# Antibody Fv mutants against a sterol 3-beta-glucosyltransferase PH domain

The target was the PH domain of sterol 3-beta-glucosyltransferase from Leptosphaeria maculans.

Target sequence: DVSKTGYLSKRGRSKHNRYWFILRGDVLAYYTNPAELYFPRNRINLQYAISAEVLEPKRKGDEETSFVVTTDERTYQFKADSVASAREWVKSIQKVIF

Starting Fv, numbered sequentially along each chain: VH: QVQLVQSGAEVKKPGASVKVSCKASGYDFEFHKTSWVRQAPGQGIEWMGWIFANRNIINYAQKVQGRVTMTTDRSTSTAYMDLRSLRSDDTAVYYCARSPVDDVPVLNPGYETAVWGQGTTVTVSS VL: DVVMTQSPLSLPVTLGQPASISCRSSQSLVDGDDETNLNWFQQRPGQSPRRLIYKVSNRSSGVPDRFSGSGSGTDFTLKISRVEAEDVGFYYCMQKTHEPYTFGGGTKVEIK

Structure prediction before any mutation:
Amino acid sequence: DVSKTGYLSKRGRSKHNRYWFILRGDVLAYYTNPAELYFPRNRINLQYAISAEVLEPKRKGDEETSFVVTTDERTYQFKADSVASAREWVKSIQKVIF
Amino acid sequence: QVQLVQSGAEVKKPGASVKVSCKASGYDFEFHKTSWVRQAPGQGIEWMGWIFANRNIINYAQKVQGRVTMTTDRSTSTAYMDLRSLRSDDTAVYYCARSPVDDVPVLNPGYETAVWGQGTTVTVSS
Amino acid sequence: DVVMTQSPLSLPVTLGQPASISCRSSQSLVDGDDETNLNWFQQRPGQSPRRLIYKVSNRSSGVPDRFSGSGSGTDFTLKISRVEAEDVGFYYCMQKTHEPYTFGGGTKVEIK
Repeated sequence: DVSKTGYLSKRGRSKHNRYWFILRGDVLAYYTNPAELYFPRNRINLQYAISAEVLEPKRKGDEETSFVVTTDERTYQFKADSVASAREWVKSIQKVIF
Repeated sequence: QVQLVQSGAEVKKPGASVKVSCKASGYDFEFHKTSWVRQAPGQGIEWMGWIFANRNIINYAQKVQGRVTMTTDRSTSTAYMDLRSLRSDDTAVYYCARSPVDDVPVLNPGYETAVWGQGTTVTVSS
Repeated sequence: DVVMTQSPLSLPVTLGQPASISCRSSQSLVDGDDETNLNWFQQRPGQSPRRLIYKVSNRSSGVPDRFSGSGSGTDFTLKISRVEAEDVGFYYCMQKTHEPYTFGGGTKVEIK
């Protein structure tokens, strides 16, 4: 049921915040940390997701560690710990969308 | 050019049905919720529901549940709202709308634009 | 359902004067990401509504900077710094934190 877990930094209003993410079926839930899984900080319902894509880095030479998930109501921007992790997250989420 | 074009005005008797069409152009219709709202004369806007064609997910407002059916035809990018058992208090201008997607990065220009149909006046009278 | 209460219902203004419209919700509009999903719409006479402001204070594309939004939690304000003739019409707040999405009753802005 759970297809992927791990830390990602999610863009908030003014900064990125680091959360533990769990991809289970159509839902991407996130938590303050993996020791406190009783109530998620929030959930992203991927039933309404349109796309997931790695973002081009803003500065030349920076690594492609950021990706975006677009739903019918908003976009979500994330930063992974590595290029490989970003690509794996995008792939996993794309499998849910398609 | 992103737009929604609705069918023309209707005059109906109580107890009849009305089906309003909403044809989308200029965007990937199936990947956006299409919302239906109405505005009775001299009154505010009331949300009726939405349909997400890609997954055929539908959500109806409680007030109209049981009397409304929302459908789509993906091949013509057209949404339909069928309201049955009409009453005089269903007299309103009916709008379809595509809600904008918030916080859109450069990758998806145009998703941030709200799009409303021109409205369809439905009059229910004896 | 979340009740959205606007005031005033009618707002006559003189051209060039500021205008302020209040909207209050029956529940907090803050979601789990600390985003506040409060929008403002303008409906000019004979036209479909259009969105002016989303998430309390963000202007939609093409909206003049004389429009600004503020507020938090349950209390919100739309301001027009200098009313122009084209600003005549109805203004609605709308929340999309809680389904069903709900609108305020509207505020009519007119030139006196």

All structures and binding changes were predicted computationally, and none was confirmed by measurement.

## CDR-H3 and the target's T71–T75 segment

The first mutant carried H:V101N in CDR-H3 (H: and L: mark the binder's heavy and light chains; target residues have no prefix). The starting Fv could not be placed reliably on the target, so the valine's contacts were unknown. With this mutation, the binder was predicted to bind far more tightly, and it became the running best. H:N101 hydrogen-bonded to T75 and the backbone of T71 and R74, and rested against E73 and R74. An amide can both donate and accept hydrogen bonds, which probably let it anchor this loop as valine could not.

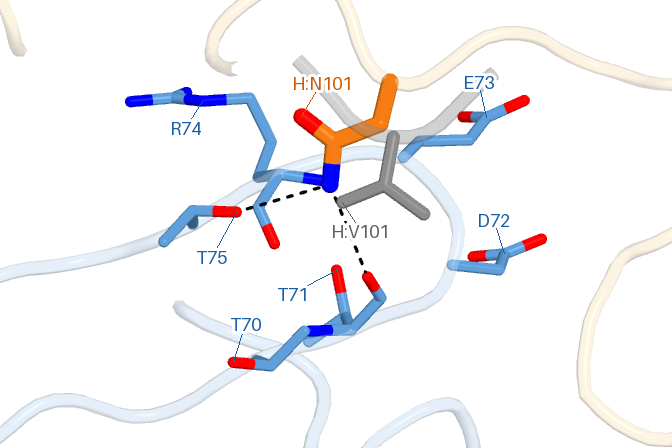
H:V101N beside target T70–T75, with the old side chain gray, the new one orange and target residues blue. In every panel, a dashed line is a polar contact in that particular model; a bond that most other predictions lack is treated as absent in the text.

The next mutant combined H:N101V, H:G110A and L:G32R. H:N101 had held the loop, H:G110 had no stable contact, and the L:G32 backbone had bonded to R41. Predicted binding came out far weaker than for the running best. The valine lay against D72, E73 and R74 without hydrogen bonds, the likeliest cause. H:A110 stayed clear of the target, while L:R32 kept the R41 bond and reached N42 but brought its positive charge near R43.

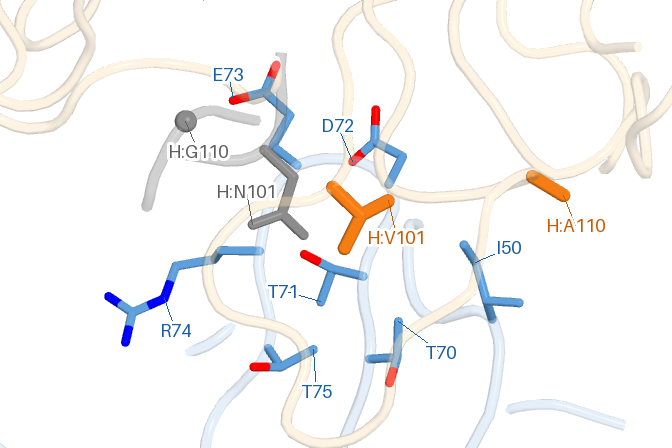
H:N101V and H:G110A, shown with target I50 and T70–T75.

## CDR-H1, CDR-H2 and the surface around Y48

H:F31W, H:F52Y, L:G32R and L:Y101Q came together. H:F31 had touched I50, H:F52 had touched Y48 and D72, and L:G32 and L:Y101 had bonded to R41 and E73, respectively. When these were introduced, modelled binding weakened. H:W31 spread over A49, I50, I97 and F98, H:Y52 traded its D72 contact for a bond to the Q47 backbone, and L:R32 reached N42. L:Q101 lost E73, which may have helped outweigh those gains.

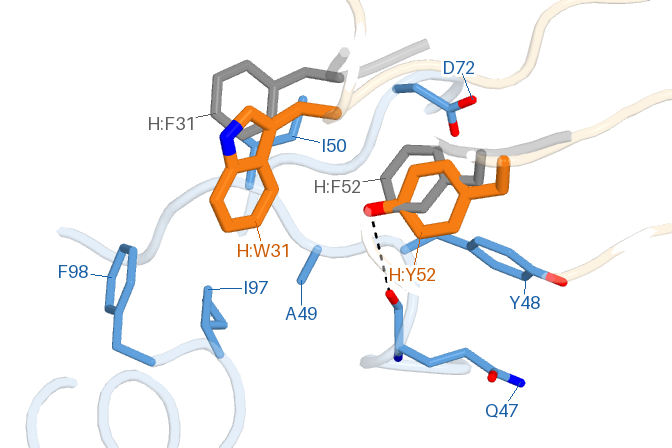
H:F31W and H:F52Y, shown with target Q47–I50, D72, I97 and F98.

Another mutant carried H:H32Y, H:F52K, H:R55M and H:S99R. H:H32 had grazed D72, H:F52 had lain against Y48 and D72, H:R55 had bonded to the V96 and I97 backbone, and H:S99 had bonded to E73. Given these mutations, the variant was expected to fall far short of the running best. No reliable complex emerged, so contacts could not explain the result. Losing both aromatic packing and arginine's hydrogen bonds was a plausible cause.

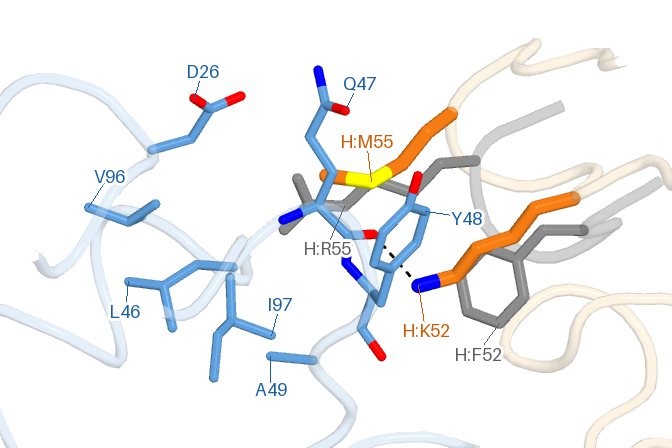
H:R55M and H:F52K near target Q47, Y48, V96 and I97.

## Polar contacts at E73, R74 and T75

H:S99Y, H:D102Y, H:D103R and H:L107N all fell in CDR-H3. H:S99 had bonded to E73, and H:D103 had formed a salt bridge with R74 and a bond to the T75 backbone. H:D102 and H:L107 had only brushed E73 and Q77, respectively. The changes badly hurt predicted binding and left the binding mode uncertain. Arginine at H:103 may have repelled R74, and tyrosine at H:99 may have crowded E73.

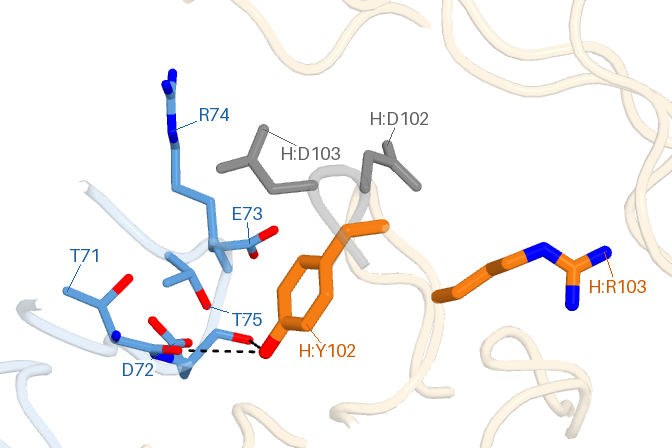
H:D102Y and H:D103R beside target T71–T75.

Next came H:H32F, H:R55K and H:N101V, replacing a marginal D72 contact, the arginine at Q47, V96 and I97, and the loop-binding asparagine. Engineered into the running best, they greatly loosened computed binding. H:F32 met I50 and D72, but H:K55 only skimmed Q47 and V96, and H:V101 again made no hydrogen bonds. H:D103 also lost its bond to T75. Lysine's charge alone apparently could not reproduce arginine's backbone contacts, though its cost could not be separated from the valine's.

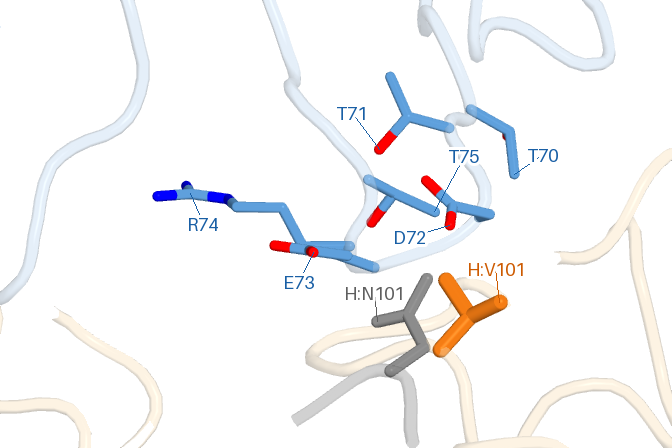
H:N101V beside target T70–T75.

## The light-chain loops and the charged contacts

H:D103G was combined with L:D33Y, L:E35L and L:Y101R. H:D103 had paired with R74, and L:D33 had paired with K10 while bonding to Y30 and N42. L:E35 had leaned on R13, and L:Y101 had bonded to E73. This binder was predicted to hold the target far more loosely, and it had no dependable placement. Removing acidic side chains that faced basic target residues probably spoiled the charge match.

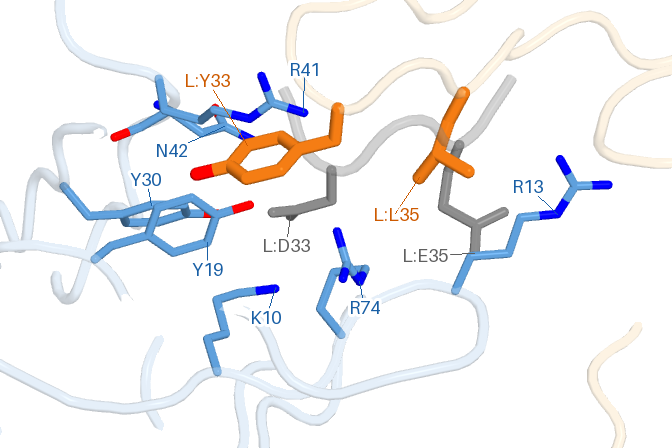
L:D33Y and L:E35L laid onto the earlier design's pose, with target K10, R13, Y30 and N42.

The following mutant held H:N101Y, H:L107F, L:D33Y and L:Y101F. In that order, the old residues had gripped the T71–T75 segment, grazed Q77, paired with K10 and bonded to E73. Modelled binding came out much weaker than for the running best, with no trustworthy structure to inspect. The aromatic replacements removed an amide, a carboxylate and a hydroxyl, suggesting that bulk was a poor substitute for these polar contacts.

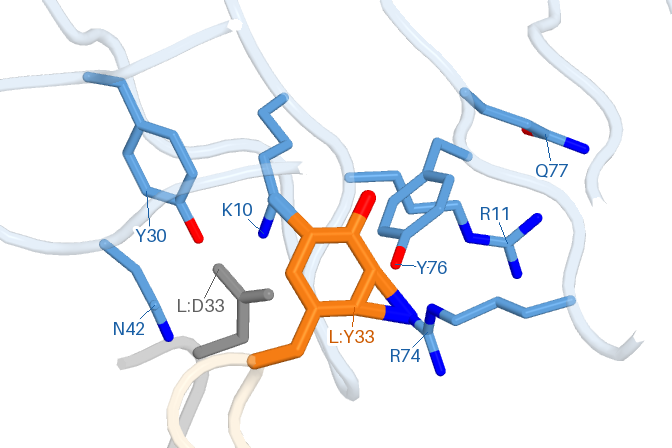
L:D33Y near target K10, Y30, N42 and R74.

H:K33Y, H:F52L and L:Y101A altered residues around the target's acidic pair. H:K33 had formed salt bridges with D72 and E73, H:F52 had touched Y48 and D72, and L:Y101 had bonded to E73. Once these were introduced, predicted binding weakened sharply. The new contacts could not be assigned, but the acidic pair had presumably lost an important countercharge and a hydrogen-bond donor.

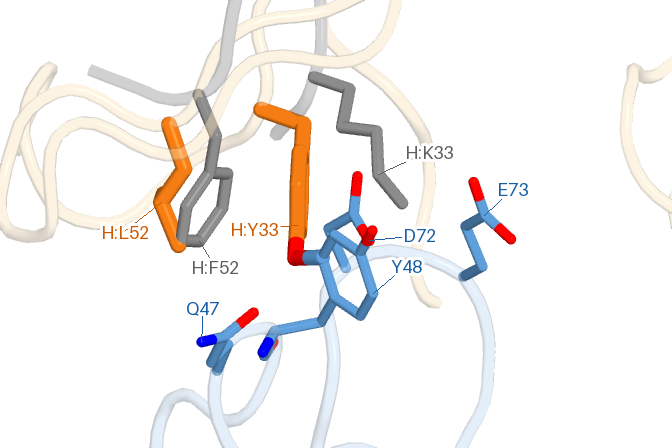
H:K33Y and H:F52L near target Q47, Y48, D72 and E73.

## The R41 edge and the heavy-chain loops

H:I57V, H:D103Y, H:V104I and L:G32A were tried together. H:I57 had rested on Q47 and Y48, H:D103 had paired with R74, H:V104 had brushed T75, and L:G32 had bonded to R41. The variant was expected to fall well short of the running best. H:V57 kept its partners and L:A32 added packing against R41 and N42, but H:Y103 touched only T75, and H:I104 had no lasting contact. The H:103–R74, H:K33–D72 and L:D34–R41 salt bridges all disappeared, which probably accounted for much of the decline.

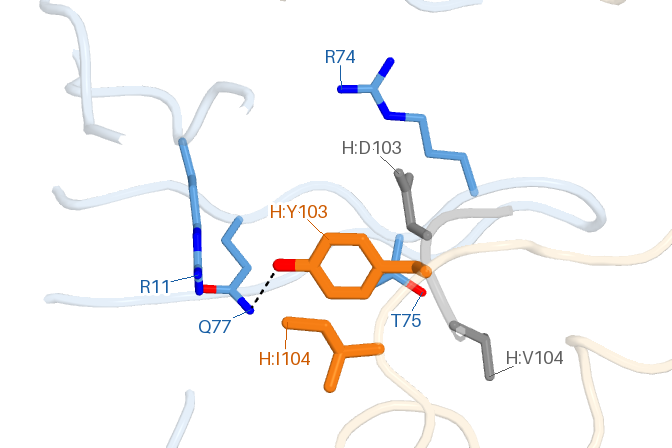
H:D103Y and H:V104I near target R11, R74, T75 and Q77.

Another combination was H:H32F, H:N101V, L:G32R and L:E99L. H:H32 had skimmed D72, H:N101 had bonded to T71, R74 and T75, L:G32 had bonded to R41, and L:E99 had no regular partner. The changes hurt predicted binding. H:F32 reached I50 and D72, L:R32 bonded to the P40 backbone but sat near R43, and L:L99 remained unengaged. The asparagine's missing hydrogen bonds were again a likely cause, although the contacts did not explain why this drop was smaller than in the earlier reversions.

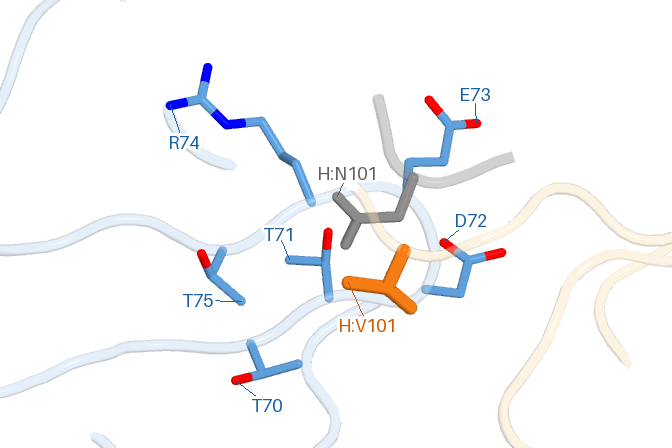
H:N101V with target residues T70–T75.

H:F31R, H:H32Y, H:D103R and L:G32S replaced residues that had contacted I50, D72, R74 and R41, respectively. Built into the running best, they loosened computed binding severely, and no convincing arrangement was found. As before, arginine at H:103 may have opposed R74, while arginine at H:31 would have been a poor match for the nonpolar I50.

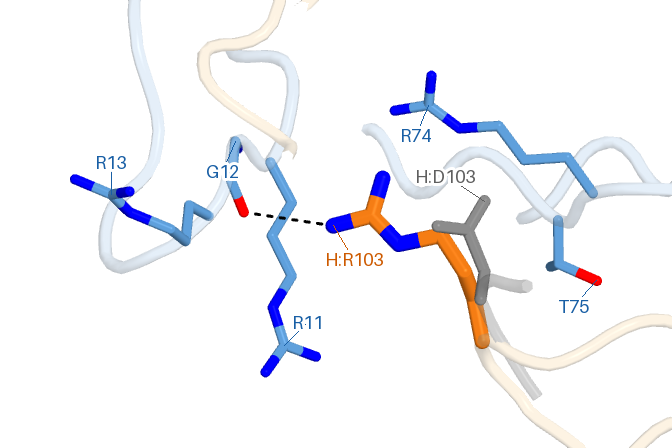
H:D103R near target R11–R13, R74 and T75.

The next mutant carried H:I57V, H:D102S and L:G32P. H:I57 had covered Q47 and Y48, H:D102 had grazed E73, and L:G32 had bonded to R41. It was predicted to bind much more loosely. H:V57 lost Q47, H:S102 made a backbone bond with E73, and L:P32 kept R41 while touching N42. L:K96 gained a salt bridge to E73, but L:D34 lost its bridge to R41. Replacing flexible glycine with proline may have disturbed CDR-L1, though these modest shifts did not clearly explain so large a drop.

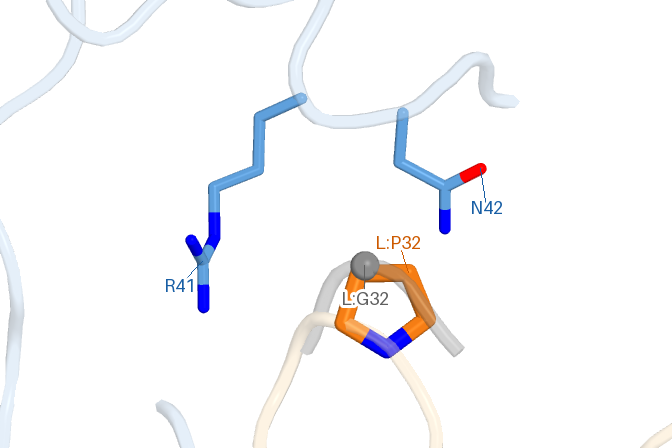
L:G32P beside target R41 and N42.

H:R55I, H:S99A and L:G32T changed residues that had hydrogen-bonded to the V96–I97 backbone, E73 and R41, respectively. With them, predicted binding came out weaker than for the running best. H:I55 and H:A99 kept only packing, against Q47 and E73. L:T32 gained a bond to N42, but L:D33 lost its bond to Y30 and L:D34 its bridge to R41. The lost polar contacts probably outweighed the new ones.

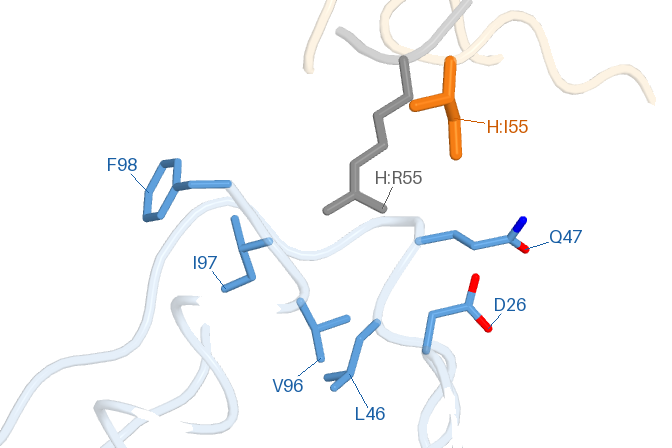
H:R55I near target Q47, V96, I97 and F98.

## The surfaces at I50 and R13

H:N54F, H:P100A and H:Y111W were then applied to the running best, still the H:V101N mutant. H:N54 and H:Y111 had no persistent contacts, and H:P100 had only brushed D72 and E73. When these were introduced, predicted binding improved, and all three were carried forward. H:F54 settled against I50, H:W111 covered I50, T70 and D72, and H:A100 remained marginal. The rings probably helped by burying nonpolar surface around I50, although no mutation was tested alone.

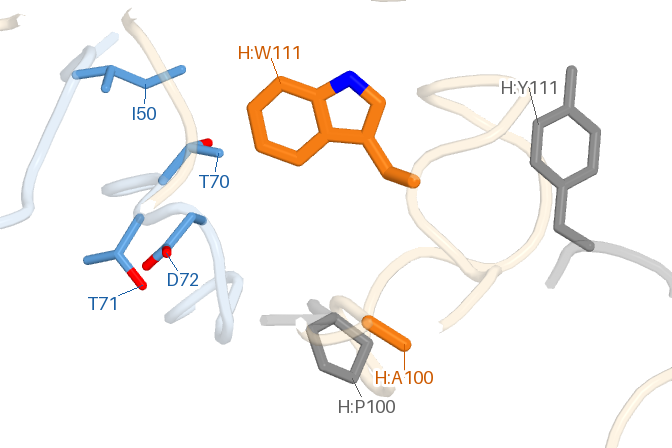
H:Y111W and H:P100A with target I50 and T70–D72, the old binder laid onto the new pose.

That design received H:H32F, H:L107P, H:E112R and L:E35Y. H:H32 had rested on D72 and L:E35 on R13, while H:L107 and H:E112 had no stable partners. This variant was expected to surpass the running best, and it took its place. L:Y35 bonded to the G12 backbone and lay against G12, R13 and R74. H:F32 kept D72, H:P107 grazed T70, and H:R112 stayed unengaged. The backbones of H:V104 and H:P105 gained bonds to Q77 and T75, respectively, while H:S99 lost its bond to E73. Both the tyrosine's broader contact and a proline-stiffened CDR-H3 may have contributed.

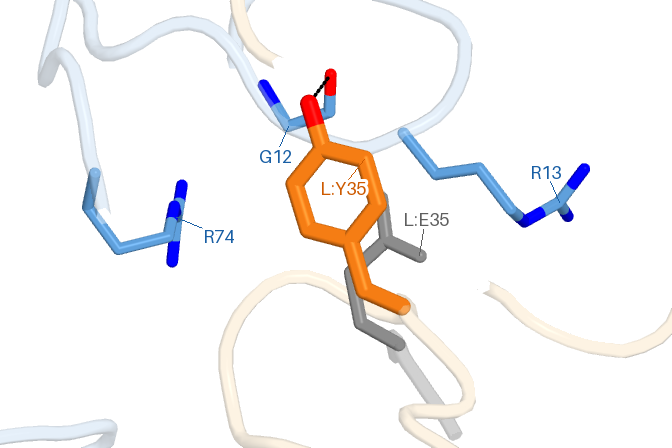
L:E35Y beside target G12, R13 and R74.

## The whole interface

The best design overall carried H:H32F, H:N54F, H:P100A, H:V101N, H:L107P, H:Y111W, H:E112R and L:E35Y. It had a confidently modelled interface and was predicted to bind far better than the start.

Final sequences: VH: QVQLVQSGAEVKKPGASVKVSCKASGYDFEFFKTSWVRQAPGQGIEWMGWIFAFRNIINYAQKVQGRVTMTTDRSTSTAYMDLRSLRSDDTAVYYCARSANDDVPVPNPGWRTAVWGQGTTVTVSS VL: DVVMTQSPLSLPVTLGQPASISCRSSQSLVDGDDYTNLNWFQQRPGQSPRRLIYKVSNRSSGVPDRFSGSGSGTDFTLKISRVEAEDVGFYYCMQKTHEPYTFGGGTKVEIK

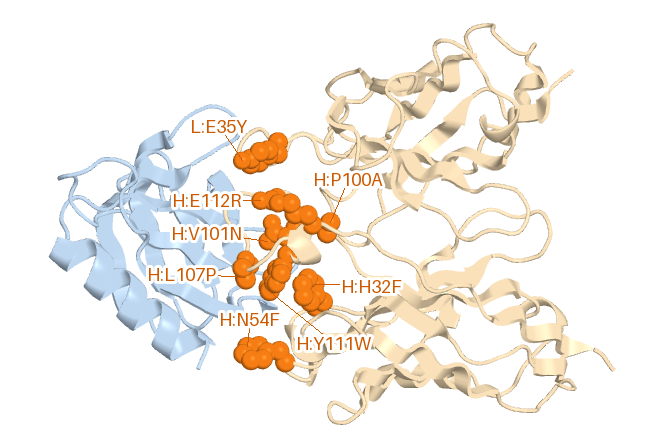
The final complex, with the target pale blue, the binder pale orange and side chains that differ from the start as orange spheres.

The predictions favored a polar grip on the target's T71–T75 segment. Asparagine at H:101 had the clearest support, as the only mutation tested alone. Around it, the preferred arrangement had positive H:K33 facing D72 and E73, negative H:D103 facing R74, the L:Y101 hydroxyl on E73 and a small residue at H:99.

Beside that segment, the models favored aromatic rings at H:31, H:54 and H:111 around I50, and at H:50 and H:52 against Y48, with H:R55 bonding to the backbone at Q47 and I97. In CDR-L1, they favored aspartates at L:33 and L:34 for K10 and R41, and tyrosine at L:35 along G12 and R13.

The predictions argued against returning H:101 to valine, removing or reversing the salt-bridging charges, and trading hydrogen-bonding groups for bulk. Glycine also looked safest at L:32, although its replacements always came with other mutations. New aromatic side chains fared best where the old residue had contributed little and the polar anchors stayed in place.